Substitutions in a nanobody against a Heliorestis helix-turn-helix regulator

A phenylalanine at the end of a helix was the most distinctive residue of this site on the target, a helix-turn-helix transcriptional regulator from Heliorestis. Around it lay a mostly hydrophobic helical surface, with an arginine and a glutamate on nearby loops.

Target sequence: MVNIASRVRDIRINKGIKQADIAEKMGLRHATYNRLETGARRLRAEHIPLIAEALGVTMAQLFGENTVESEETNKS

Starting nanobody: QVQLQESGGGLVQPGGSLRLSCAASGRLDNVDYMSWFRQAPGKEREFVAVAFVGDGSTFYADSVQGRFTVSRDDAKNTVYLQMNSLKPEDTAVYYCAIDDSSVSGRGYSYWGQGTQVTVSA

All structures here were computed, and each verdict on binding came from a prediction about the interface, not a measurement. Residues are numbered sequentially along each chain, without an antibody numbering scheme.

In the starting model, the binder's Y33, F47, V50, F52, F59 and Y108 gathered around target F63, while binder D32 and R45 formed salt bridges with target R42 and E65, respectively. Each variant was made from the best design so far, called the template, and compared with it.

The first variant had G to S at position 107, in CDR3, where the glycine grazed target N3. The substitution was predicted to be neutral, and the template stayed. The serine brushed target R7, E65 and T67, while binder E44 lost a hydrogen bond to target N66 and binder F52 lost contact with target A45. These changes apparently added up to little.

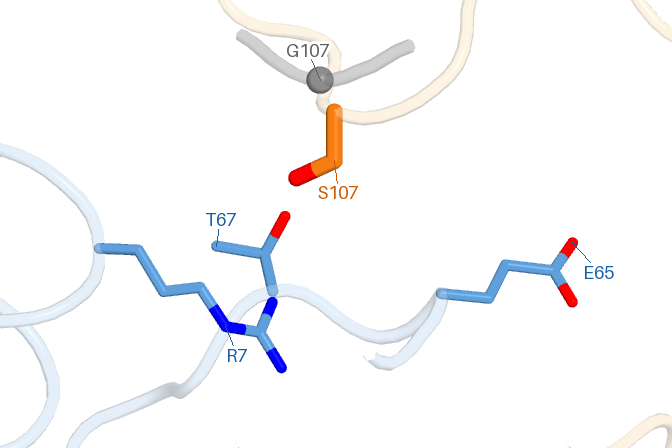
G to S at position 107 near target R7, E65 and T67, with the old side chain gray, the new one orange and target residues blue. These views use one predicted model apiece and draw its polar contacts as dashes; the text counts only contacts that most of the models share.

In CDR2, F to M at position 59 replaced a ring that rested against target I48, P49, M59 and F63. This was predicted to be strongly deleterious. The variant could not be placed reliably on the target, leaving no new contacts to inspect. Methionine is also hydrophobic, so the patch probably needed the flat, rigid shape of the ring.

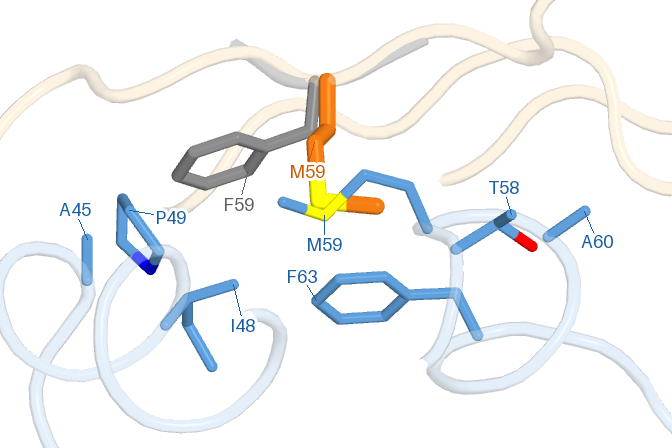
F to M at position 59, overlaid on the template's pose, with target residues including I48, P49, M59 and F63.

D to E at position 55 lengthened a CDR2 side chain that only skimmed target A45. The prediction was neutral, and the substitution was not kept. Glutamate skimmed the same residue, and the hydrogen bond from binder E44 to target N66 again disappeared. Keeping the charge at a peripheral position presumably changed little that mattered.

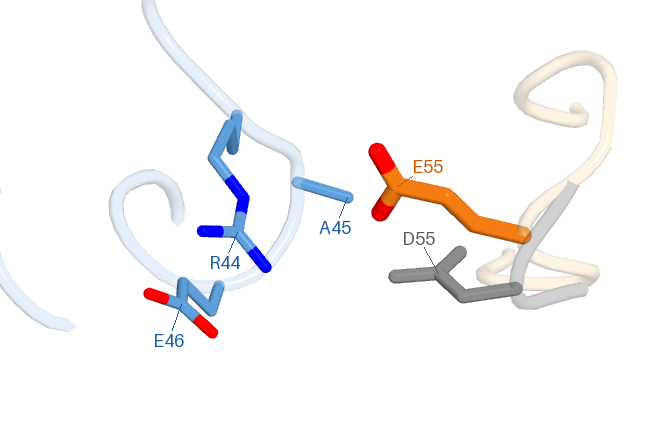
D to E at position 55, with target R44, A45 and E46.

In CDR1, Y to S at position 33 changed a tyrosine that lay against target F63. The result was a strongly deleterious prediction, with no dependable model of the complex. Serine retains a hydroxyl but lacks the ring, which suggests that the aromatic surface helped enclose the target's phenylalanine.

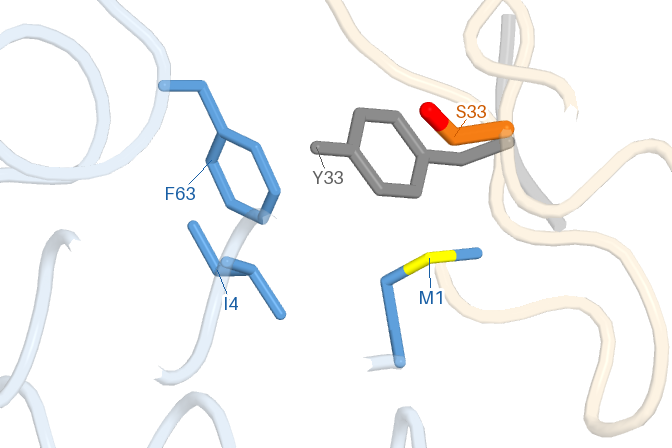
Y to S at position 33, overlaid on the template's pose, with target M1, I4 and F63.

G to R at position 54 put a long side chain in place of a CDR2 glycine that had no consistent contact with the target. It was predicted to be beneficial, and this variant became the template. The new arginine sat close to target R42. Like charges ordinarily repel, so this contact did not explain the gain. Arginines can stack their flat ends together, but that was only a possibility here.

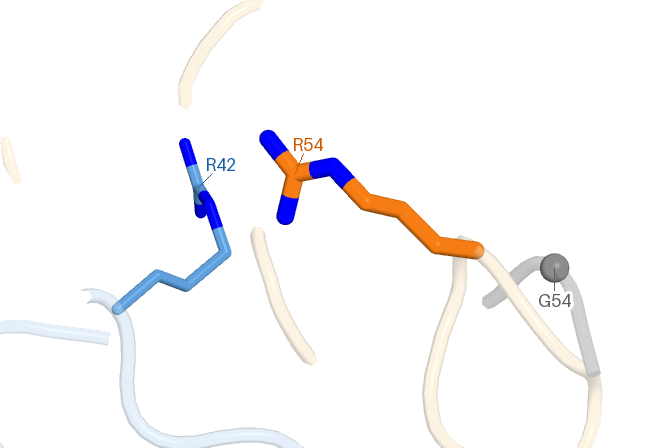
G to R at position 54, with target R42.

With R54 in place, the next variant had Y to R at position 108, in CDR3. The tyrosine leaned on target F63 and hydrogen bonded to its backbone. A strongly deleterious effect was predicted. The arginine found no stable partner, and binder F37 lost contact with target E65. New contacts from binder D32 to target R42 and from binder S109 to target M1 did not compensate, and binder R54 came near another positive charge, target R44. Losing both interactions with F63 was the likely cost.

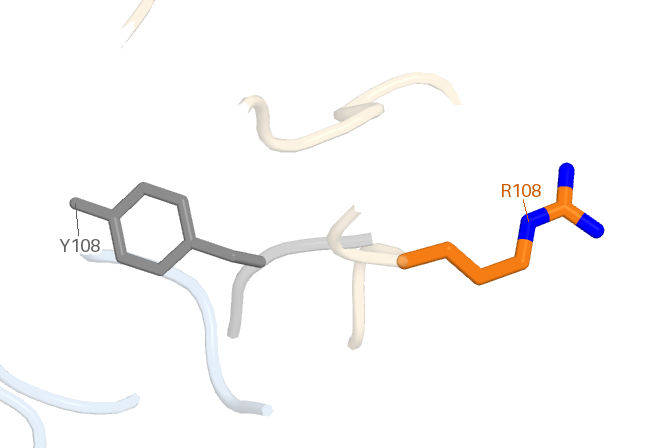
Y to R at position 108, with the template overlaid on the variant's pose and no target residue near enough to draw.

G to L at position 107 revisited the CDR3 glycine, which still only grazed target N3. This substitution was predicted to be beneficial and joined R54 in the template. The leucine nestled against target N3, I4, R7 and F63. Binder V103 gained a backbone hydrogen bond to target N3 and binder Y108 reached target E65, although binder F52 left target I48. Leucine probably filled a hollow beside F63 that serine had been too small and polar to use.

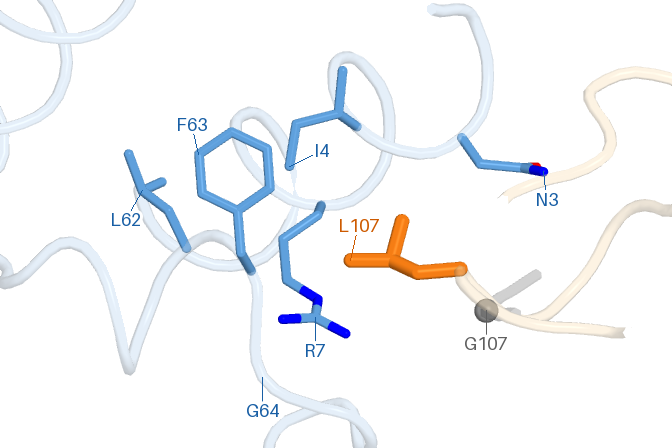
G to L at position 107, with target residues including N3, I4, R7 and F63.

F to V at position 52 changed a CDR2 ring that now touched target M1, A45 and F63. The variant was predicted to be deleterious. Valine made only glancing contact with target I48, and binder D32 and Y33 both lost their packing against target M1. The shorter side chain seemed unable to span the same space, with consequences for CDR1 as well.

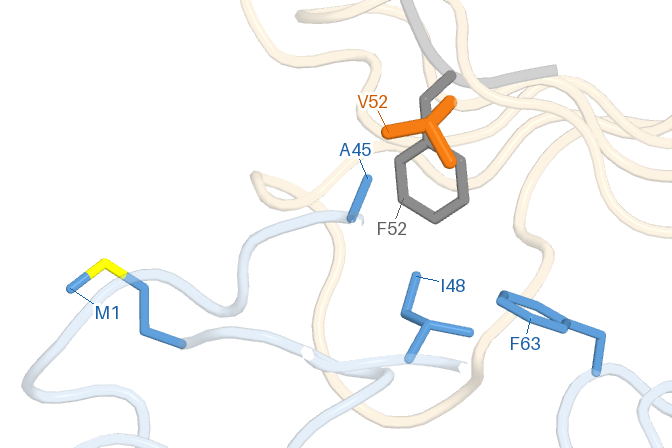
F to V at position 52, with target M1, A45, I48 and F63.

S to P at position 104 altered a CDR3 residue in light contact with target N3. It came out neutral in the prediction, leaving the template unchanged. Proline kept the same slight contact. The loop evidently tolerated a more restricted backbone here without profiting from it.

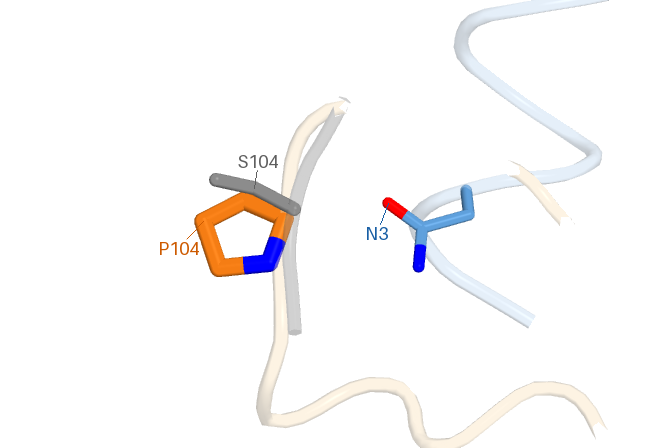
S to P at position 104, with target N3.

L to I at position 107 exchanged the leucine touching target N3, I4, R7 and F63 for its isomer. The exchange was predicted to be deleterious, so leucine stayed. Of those partners, isoleucine retained only R7. The two side chains are alike in size and hydrophobicity, which pointed to shape: leucine branches farther from the backbone and probably carried its bulk deeper toward I4 and F63.

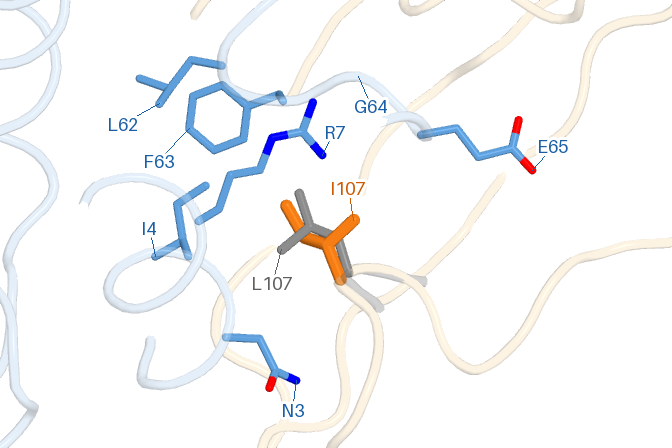
L to I at position 107, with target residues including N3, I4, R7 and F63.

F to W at position 59 enlarged the CDR2 ring, which in this template covered target A45, I48, P49 and M59. The predicted effect was deleterious. Tryptophan touched the same residues, while binder Y33 lost contact with target M1. The local contacts did not account for the decline, though the larger ring may have nudged the binder out of its best seating.

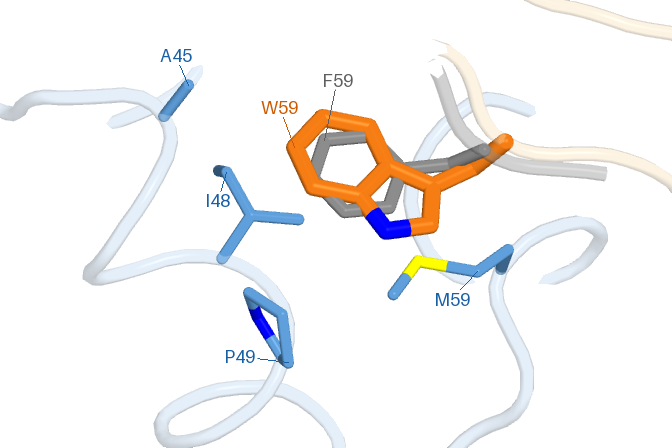
F to W at position 59, with target A45, I48, P49 and M59.

D to L at position 32 replaced a CDR1 aspartate that lay against target M1, hydrogen bonded to its backbone and formed a salt bridge with target R42. This was predicted to be deleterious. Leucine still touched M1 but made neither polar interaction. Elsewhere, binder F52 regained target I48, binder G105 formed a backbone hydrogen bond to target N3, and binder Y108 lost target E65. The carboxylate was probably worth more at this edge than a hydrophobic group of similar shape.

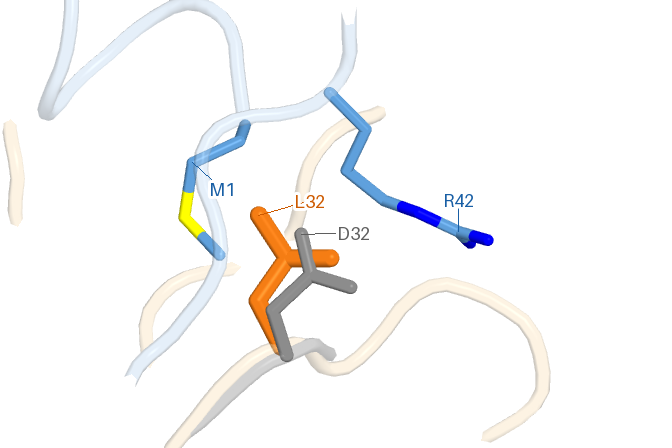
D to L at position 32, with target M1 and R42.

In CDR3, D to T at position 99 changed an aspartate that both touched target N3 and hydrogen bonded to it. The prediction was deleterious. Threonine hardly reached N3, and binder D32 lost its hydrogen bond to the backbone of target M1. Although threonine is polar, its hydroxyl likely lacked the reach and geometry to meet the asparagine's amide.

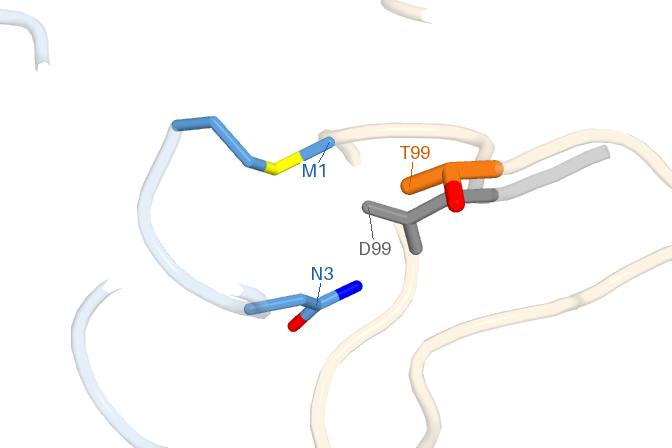
D to T at position 99, with target M1 and N3.

F to G at position 52 removed the side chain contacting target M1, A45 and F63. The removal was predicted to be strongly deleterious. Glycine merely brushed target A45, and the binder shifted on the target, losing the hydrogen bonds from its D32 to target M1 and from its D99 and V103 to target N3. Together with the milder decline for valine, this suggested that the ring's bulk held the neighboring loops in position.

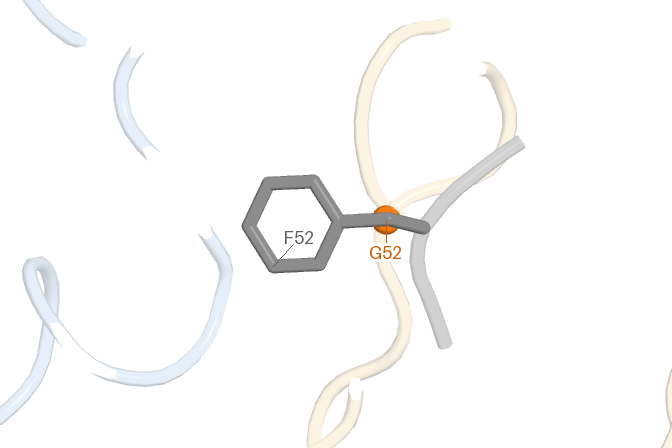
F to G at position 52, with the template overlaid on the variant's pose and no target residue near enough to draw.

F to R at position 59 put a charged side chain where the ring met target A45, I48, P49 and M59. It was predicted to be strongly deleterious, and no trustworthy binding arrangement emerged. This nonpolar patch offered no obvious partner for a charge. Since methionine also fared very poorly and tryptophan less so, the position appeared to prefer an aromatic ring of phenylalanine's size.

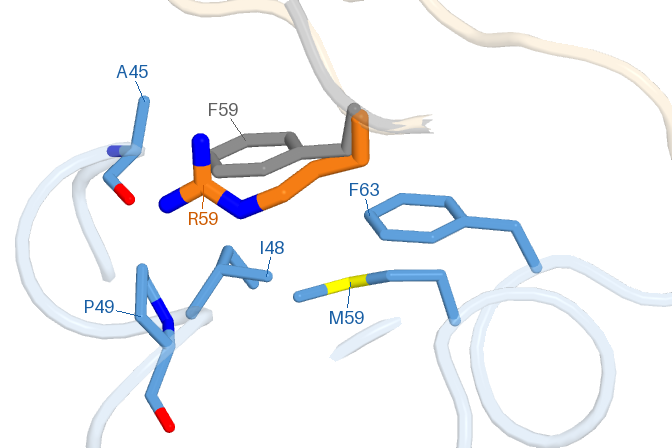
F to R at position 59, overlaid on the template's pose, with target A45, I48, P49, M59 and F63.

Y to V at position 33 replaced the CDR1 tyrosine, now in contact with target M1 and F63. A strongly deleterious outcome was predicted, and the complex could not be modelled with confidence. Neither polar serine nor hydrophobic valine had stood in for tyrosine, implying that the size and reach of the ring mattered.

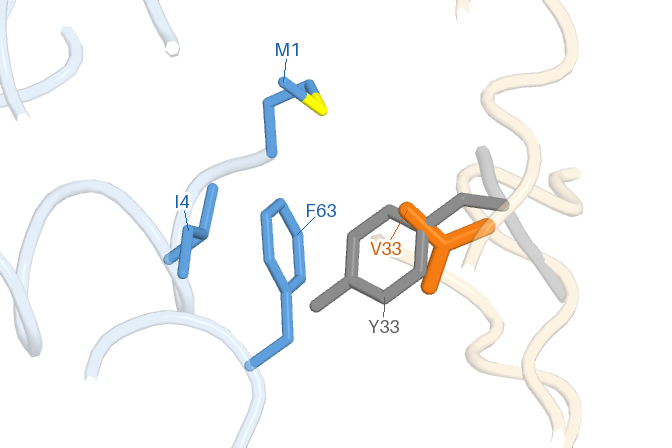
Y to V at position 33, overlaid on the template's pose, with target M1, I4 and F63.

The best design overall carried G to R at position 54 and G to L at position 107. It was predicted to be a large improvement over the starting nanobody, although confidence in its modelled interface was only moderate.

Final nanobody: QVQLQESGGGLVQPGGSLRLSCAASGRLDNVDYMSWFRQAPGKEREFVAVAFVRDGSTFYADSVQGRFTVSRDDAKNTVYLQMNSLKPEDTAVYYCAIDDSSVSGRLYSYWGQGTQVTVSA

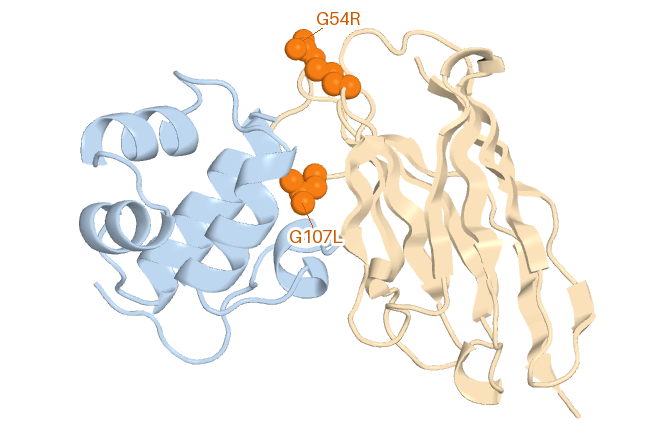
The whole final complex, with the target pale blue, the binder pale orange and the side chains that differ from the start as orange spheres.

For this target, the predictions favored a close-fitting, largely aromatic enclosure of F63 and its hydrophobic neighbors. On the binder, that meant tyrosines at 33 and 108, phenylalanine at 52, another phenylalanine at 59 over target I48 and P49, and leucine at 107 reaching toward target I4 and F63. At the rim, they favored aspartate at 32 for target M1 and R42, aspartate at 99 for target N3, and arginine over glycine at 54, for reasons that remained unclear. Binder F47 and V50 also met target F63, and binder F37, R45 and W111 met target E65, but none of these was varied.

The peripheral binder positions 55 and 104 tolerated the substitutions tried. The predictions argued against shrinking the central rings or trading them for flexible or charged side chains, enlarging the ring at 59, moving the branch point at 107, and giving up the polar interactions of the aspartates at 32 and 99.